# Replacing interface residues in an antibody against a thioredoxin domain protein

The target is a thioredoxin domain protein from the archaeal family Thermoproteaceae.

Target sequence: MKYPVGYVLNSVEELGEAVKSCRAAFVMFFGRTCPYCRAFDPIFRHVGAKYADLANFVKAEVERFAFTASALGVMGTPTTFAFVDGEPAEALPGFAIAPVFEQFVQRNLRSARCG

The site centres on a helix bearing Phe67, Ser70 and Ala71, the following loop through Gly73 and Met75, and neighbouring strands that include Phe81 and Pro88. The binder is an antibody Fv.

Starting design: VH: QVQLVQSGAEVKKPGSSVKVSCKASGYSIKKYATHWVRQAPGQGLEWIGYIMLLTGKTEYNQKFKDKATITADESTNTAYMELSSLRSEDTAVYYCARDSLGSAYWGQGTLVTVSS VL: DIQMTQSPSTLSASVGDRVTITCSASSSVEDVHWYQQKPGKAPKLLIYTTSNLQSGVPARFSGSGSGTEFTLTISSLQPDDFATYYCHQIDIRSWTFGQGTKVEVK

Structure prediction before any mutation:
């Protein structure tokens, strides 16, 4: 299932769909009280819009996805994971400026396709 | 299929150390956090900490911060937990575990017995 | 830190009984996992994220709850169900288990 860029996931089922429906998905883990997450969100959405046809770009609140965050070793927010073929491939801890995040996206899209 | 296989039981003297291994198969240990949990005889489950190679993070329960050292070797797909300055209250079964969406994988457990 | 308290600590039951185990959190949590453990074996996941049945787990197991109160129910206890049960929750940096509930033959 294709999700709008920046969609906030509501369940583990949606997370499963988001990481499986395209070969690549980008999941930004964010916290309820997180200034760096608020600063990174427009960058995540802007870069995500450029590649929206190739991957899902979704967000997960760590307080609601604690078991998933634990499985991925997420300690702080923001942290963005690239999933390739339904599995974690790379993590980008912390805030990143647009060129850095775009390079992270591009290298994880090289074998990616949707649909 | 996903499997975690731990090293065998150990009998140790107080003051010594032990290193327990947890070899993963069916997935890369780099991609998921490996957690360590202990269970003293007749007691409940107690979380020790984890390591995650993709994020470069290792975290410990404060109780175990000066007791346990968690490491991993990607080339052998194996996680390790070393316990130092062993005391009799460290006698327990030690588990490695990987939790994930709709699945949980646990090693078979390693009994560490600390006695004179 | 969030504490998880299970009730009861020990439960005597017969085959066919409906069994209910409660897990209470010291403050609000989103979800819990439920594990079954038999002597000499690693814990086995039964219920993930409060109400989702793990693959291969019999339908007689169910989970419910929200906030500070969570429940594991076995609708008709079977001989294979005599075991110790643990609830499990995670905050962002740590795992917390309940103290366990032993279900034993009456």

Binder residues carry H: for the heavy chain or L: for the light chain, and target residues have no prefix. Numbering is sequential along each chain. All structures and binding outcomes here are computed predictions, not measurements. Each round starts from the working design, the best so far, which changes only when a variant improves on it.

## Round 1: H:His35 to Pro

For H:His35 to Pro, the verdict is a large predicted loss. The histidine, in CDR-H1, hydrogen-bonds to both the side chain and the backbone of Ser70. Proline's ring can make neither bond and may distort the binder's backbone. The variant has no reliable modelled placement, so these causes are inferred.

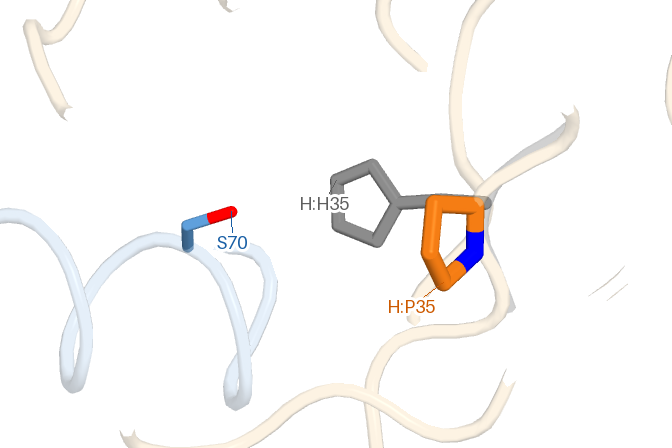
H:His35 (gray) to Pro (orange), overlaid on the earlier pose, with target Ser70 in blue. Here and below, any dashes link polar atoms that lie close in one sampled model; only those that persist from model to model count as bonds in the text.

## Round 2: H:Lys57 to Asn

Against the working design, H:Lys57 to Asn is predicted to be far better. Lysine at this CDR-H2 position rests against Met75. Asparagine keeps that contact and adds a hydrogen bond to the Gly73 backbone, suggesting that a short amide suits this loop better than a long, charged side chain. The replacement is carried forward.

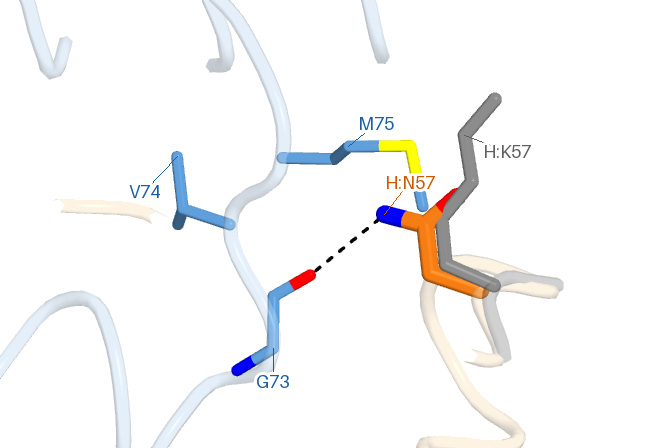
H:Lys57 to Asn, with target Gly73, Val74 and Met75.

## Round 3: L:Ile90 to Gly

Following L:Ile90 to Gly, the antibody is expected to bind much more weakly. This CDR-L3 isoleucine covers Ala66, Phe67 and Ser70 on the helix. Glycine removes that nonpolar surface and may loosen the loop, and no dependable bound arrangement emerges.

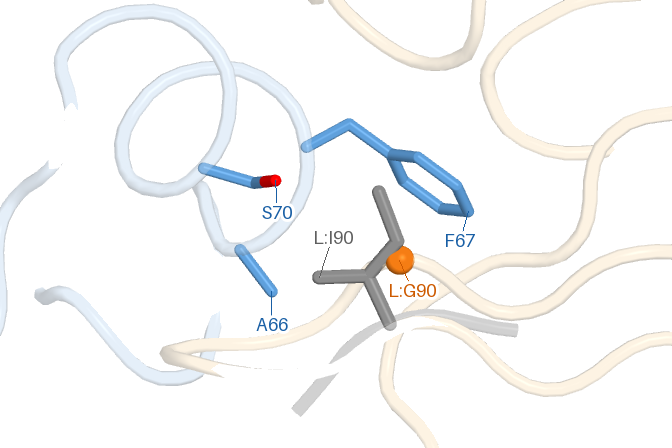
L:Ile90 to Gly, overlaid on the earlier pose, with target Ala66, Phe67 and Ser70.

## Round 4: L:Ile90 to Glu

The computed verdict on L:Ile90 to Glu is a large loss. The variant's contacts are uncertain. Glutamate retains some bulk, but placing its charge where isoleucine meets Ala66 and Phe67 probably costs favourable interactions with water.

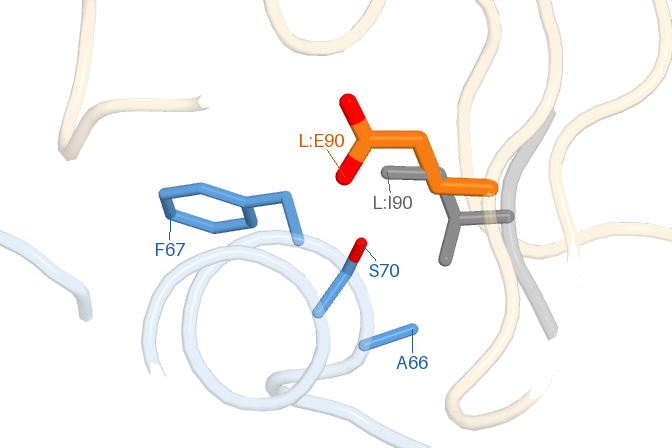
L:Ile90 to Glu, with target Ala66, Phe67 and Ser70.

## Round 5: H:Leu54 to Gln

Compared with the working design, H:Leu54 to Gln is modelled as far worse. The CDR-H2 leucine lies on Pro88 and Ala89, whereas the variant cannot be placed with confidence. Glutamine is similar in size, so its polarity is the likelier mismatch with this nonpolar patch.

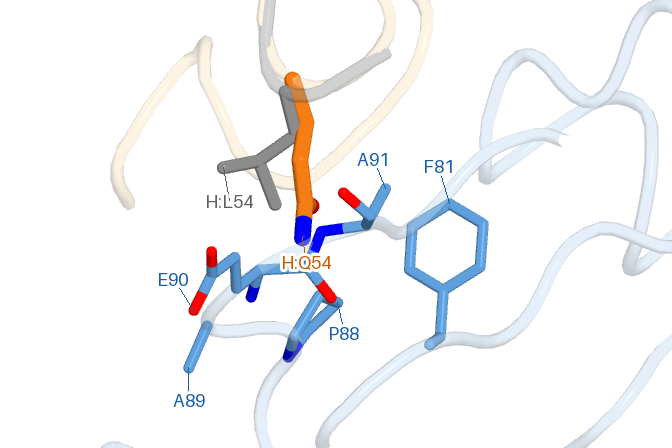
H:Leu54 to Gln, overlaid on the earlier pose, with target Phe81, Pro88 and Ala89.

## Round 6: H:Thr55 to Gly and L:Ile92 to Gly

With H:Thr55 to Gly and L:Ile92 to Gly together, predicted binding is much weaker. The threonine hydrogen-bonds to the Gly73 backbone and touches Phe81, while the isoleucine meets Val62 and Met75. The glycines merely graze Ala91 and Ala66, respectively. Elsewhere, H:Lys31 leaves Pro88 and L:Glu30 loses a salt bridge to Arg64. Either replacement, or both, could be responsible.

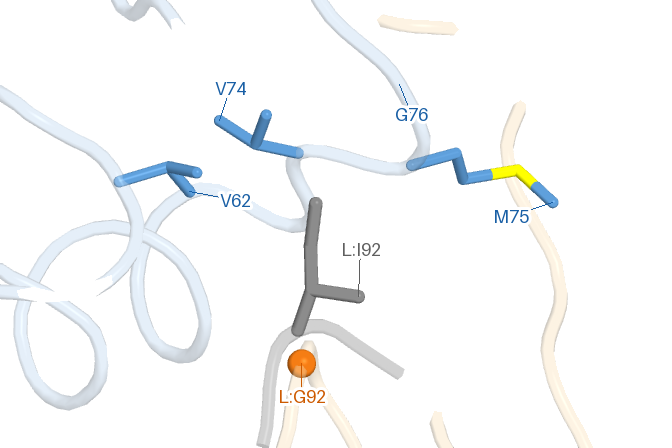
L:Ile92 to Gly, with target Val62, Val74, Met75 and Gly76.

## Round 7: H:Leu101 to Phe and L:Asp91 to Asn

For H:Leu101 to Phe with L:Asp91 to Asn, the verdict is a predicted gain. In CDR-H3, phenylalanine keeps leucine's contacts with Leu15 and Thr68 and also reaches Phe83. Neither L:Asp91 nor L:Asn91 touches the target consistently. Fuller hydrophobic packing is a plausible cause, but removing the charge may also matter. Both replacements join the working design.

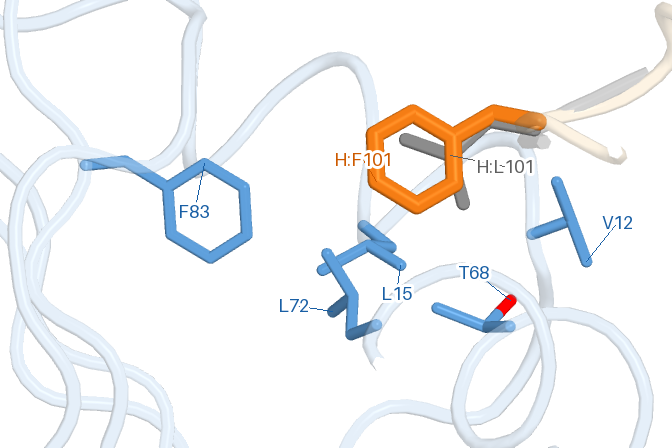
H:Leu101 to Phe, with target Leu15, Thr68 and Phe83.

## Round 8: H:Leu54 to His and L:Glu30 to Asp

Set against the working design, H:Leu54 to His with L:Glu30 to Asp is computed to be far worse. The leucine contacts Pro88, Ala89 and Glu90, while the CDR-L1 glutamate forms a salt bridge with Arg32 and leans on Arg64. No trustworthy complex emerges for the variant. Histidine may be too polar or aspartate too short, but the effects cannot be separated.

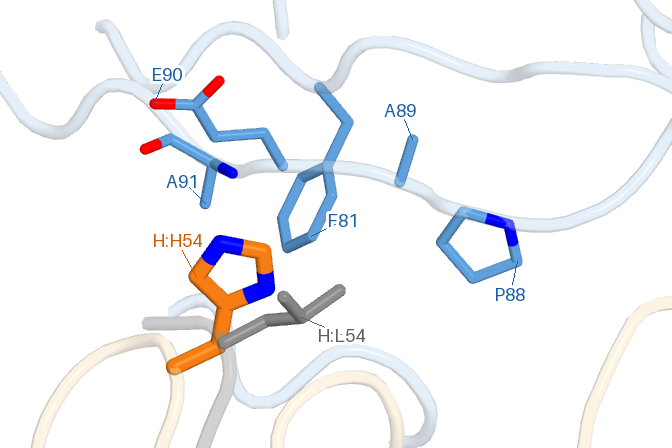
H:Leu54 to His, with target Pro88, Ala89 and Glu90.

## Round 9: H:Phe101 to Trp

Following H:Phe101 to Trp, the antibody is predicted to bind about as strongly as before. Tryptophan keeps Thr68 and Phe83 but trades Leu15 for Val12, while H:Asp99 takes over from L:Asp31 against Phe67. The larger ring seems to fit without adding benefit, so phenylalanine stays.

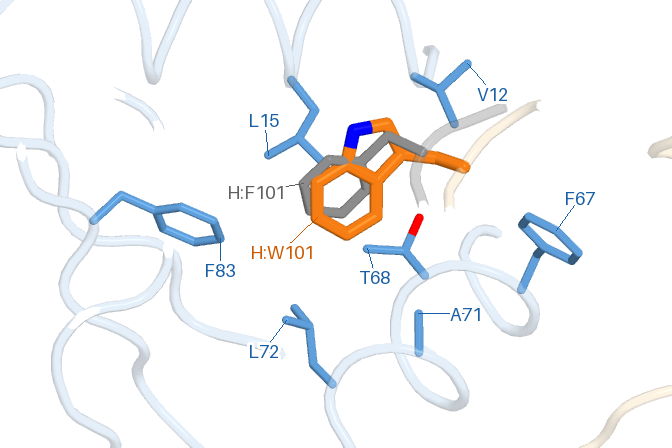
H:Phe101 to Trp, with target Val12, Leu15, Thr68 and Phe83.

## Round 10: L:Ile90 to Glu

Tried on the updated working design, L:Ile90 to Glu gives a large predicted loss. Glutamate keeps isoleucine's contacts with Ala66, Phe67 and Ser70, and adds hydrogen bonds to Ser70 and the Phe67 backbone. H:Asp99 again replaces L:Asp31 against Phe67. The contacts alone do not explain the loss, but new hydrogen bonds may fail to repay the cost of burying a charge.

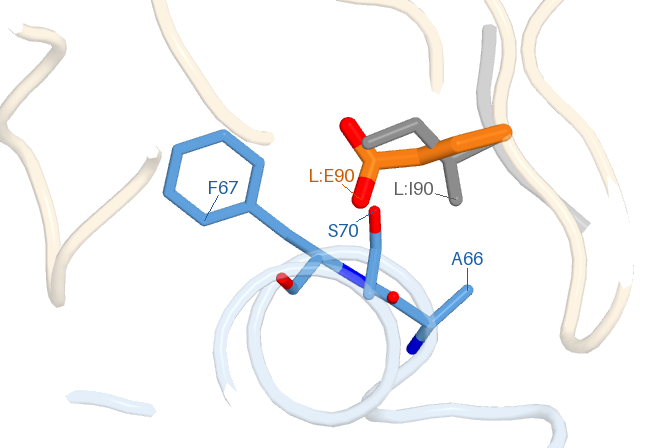
L:Ile90 to Glu, beside target Ala66, Phe67 and Ser70.

## Round 11: L:Ile92 to Ala

Relative to the working design, L:Ile92 to Ala is modelled as roughly equivalent. Alanine gives up contacts with Val62, Val74 and Met75, while L:His88 gains one with Phe67. Isoleucine stays, although its bulk appears dispensable. This points toward H:Thr55 as the source of the loss in round 6, though glycine may disturb CDR-L3 in ways alanine does not.

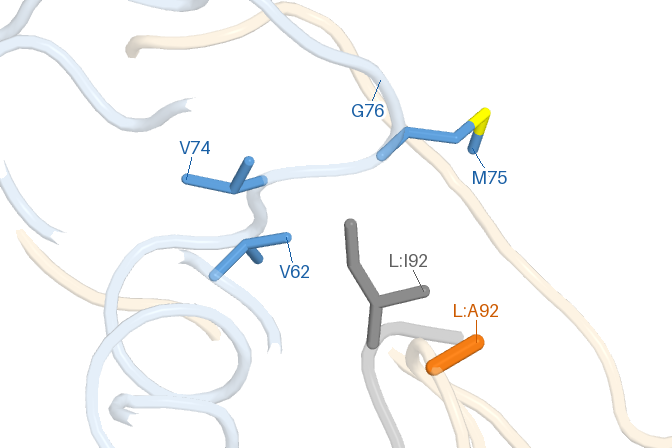
L:Ile92 to Ala, with target Val62, Val74 and Met75.

## Round 12: H:Met52 to Trp

After H:Met52 to Trp, binding is expected to be much weaker. The flexible CDR-H2 methionine fits against Leu72, Gly73 and Phe81. A rigid indole probably crowds this space, although the variant's placement is too uncertain to show a clash.

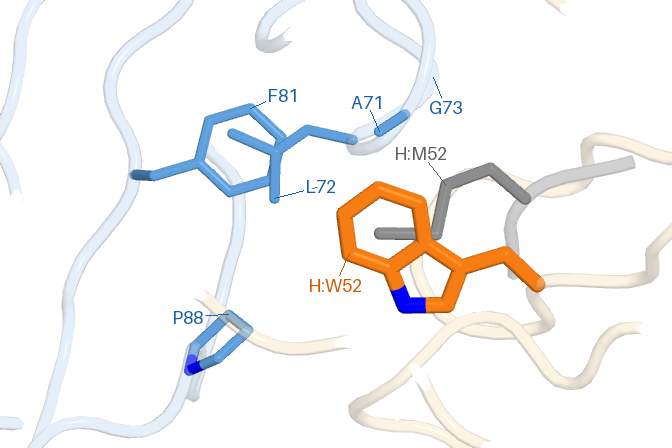
H:Met52 to Trp, with target Leu72, Gly73 and Phe81.

## Round 13: H:Asn57 to Ser

The verdict on H:Asn57 to Ser is a predicted loss. Serine preserves both the Gly73 backbone hydrogen bond and the Met75 contact, but H:Met52 parts from Phe81 and L:Asp31 from Phe67. The local contacts leave the result unexplained; asparagine's geometry may seat the wider interface better.

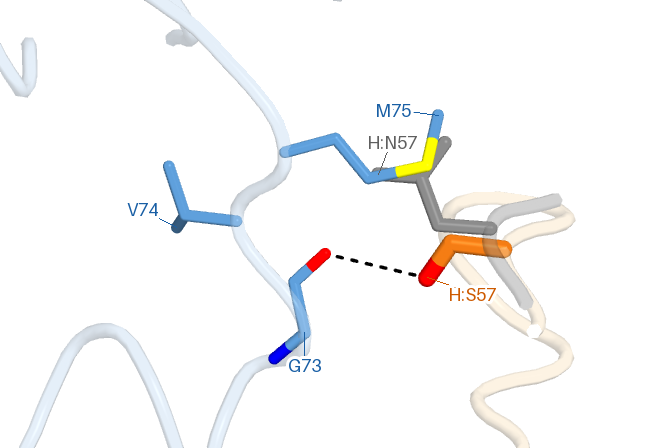
H:Asn57 to Ser, with target Gly73, Val74 and Met75.

## Round 14: H:Asp99 to Tyr

Against the working design, H:Asp99 to Tyr is predicted to be far better. The CDR-H3 aspartate only brushes Phe67 and Ala71, whereas tyrosine packs against both. Framework residues L:Leu45 and L:Tyr48 also meet Phe67, although L:Asp31 leaves it and H:Lys31 loses its salt bridge to Glu87. Exchanging a charge for a ring probably gives Phe67 a better hydrophobic enclosure. The replacement is kept.

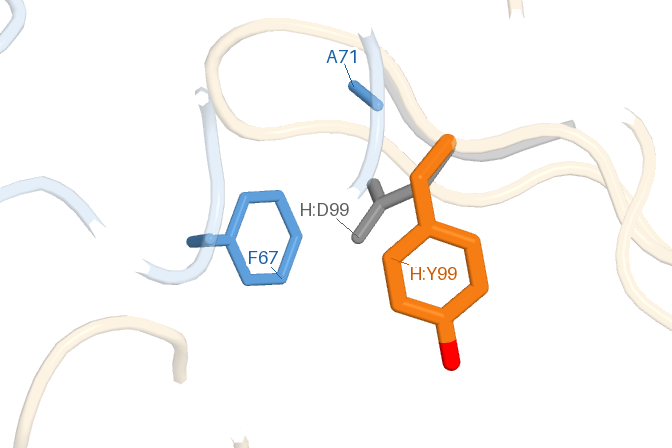
H:Asp99 to Tyr, with target Phe67 and Ala71.

## Round 15: H:Met52 to Ser

Following H:Met52 to Ser, computed binding is about as strong as before. Serine only skims Leu72 and Gly73, where methionine packs closely. H:Lys31 gains contact with Glu87 and H:Thr55 with Gly73, while H:Leu54 loses Ala89. Taken with round 12, this suggests that the position tolerates shrinking better than enlargement. Methionine stays.

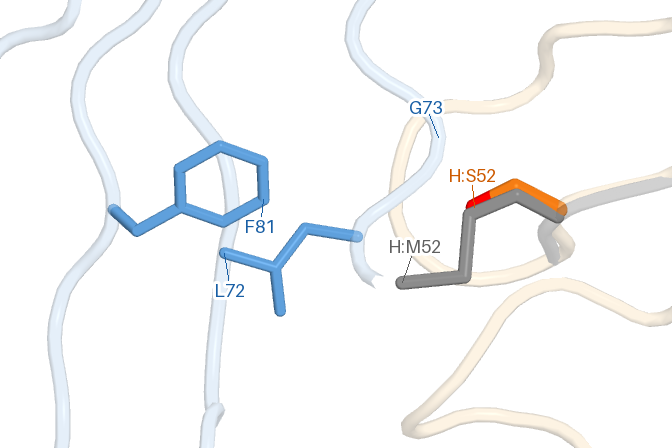
H:Met52 to Ser, with target Leu72, Gly73 and Phe81.

## The resulting design

The best design combines H:Lys57 to Asn, H:Asp99 to Tyr, H:Leu101 to Phe and L:Asp91 to Asn. It is predicted to bind far better than the starting design, and its interface is modelled with confidence.

Final design: VH: QVQLVQSGAEVKKPGSSVKVSCKASGYSIKKYATHWVRQAPGQGLEWIGYIMLLTGNTEYNQKFKDKATITADESTNTAYMELSSLRSEDTAVYYCARYSFGSAYWGQGTLVTVSS VL: DIQMTQSPSTLSASVGDRVTITCSASSSVEDVHWYQQKPGKAPKLLIYTTSNLQSGVPARFSGSGSGTEFTLTISSLQPDDFATYYCHQINIRSWTFGQGTKVEVK

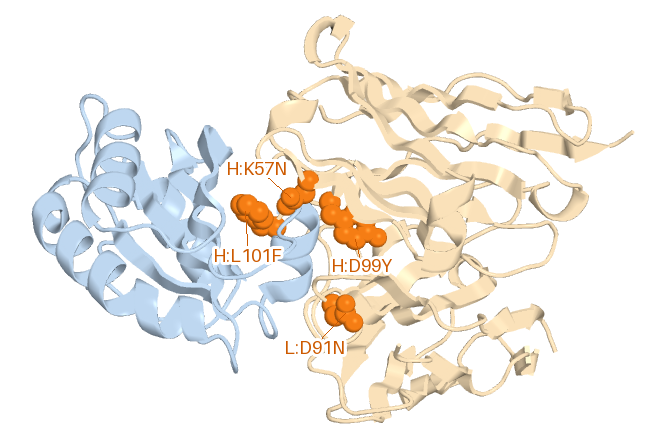
The final complex, with the target pale blue, the binder pale orange and the replaced side chains as orange spheres.

## What this target wants from a binder

The predictions favour uncharged, hydrophobic packing around the target helix: H:Tyr99 and L:Ile90 against Phe67, and an aromatic ring at H:101 reaching Thr68 and Phe83, where phenylalanine and tryptophan serve about equally. On the adjoining strand, they favour nonpolar H:Leu54 over Pro88.

The preferred polar contacts come from neutral side chains. H:His35 hydrogen-bonds to Ser70, while H:Thr55 and H:Asn57 bond to the Gly73 backbone, with asparagine preferred over lysine or serine.

Smaller residues appear acceptable at H:52 (serine) and L:92 (alanine). The predictions argue against proline at H:35, tryptophan at H:52, glutamine at H:54, and glycine or glutamate at L:90, even when the glutamate adds hydrogen bonds. They also disfavour paired glycines at H:55 and L:92, and histidine at H:54 combined with aspartate at L:30.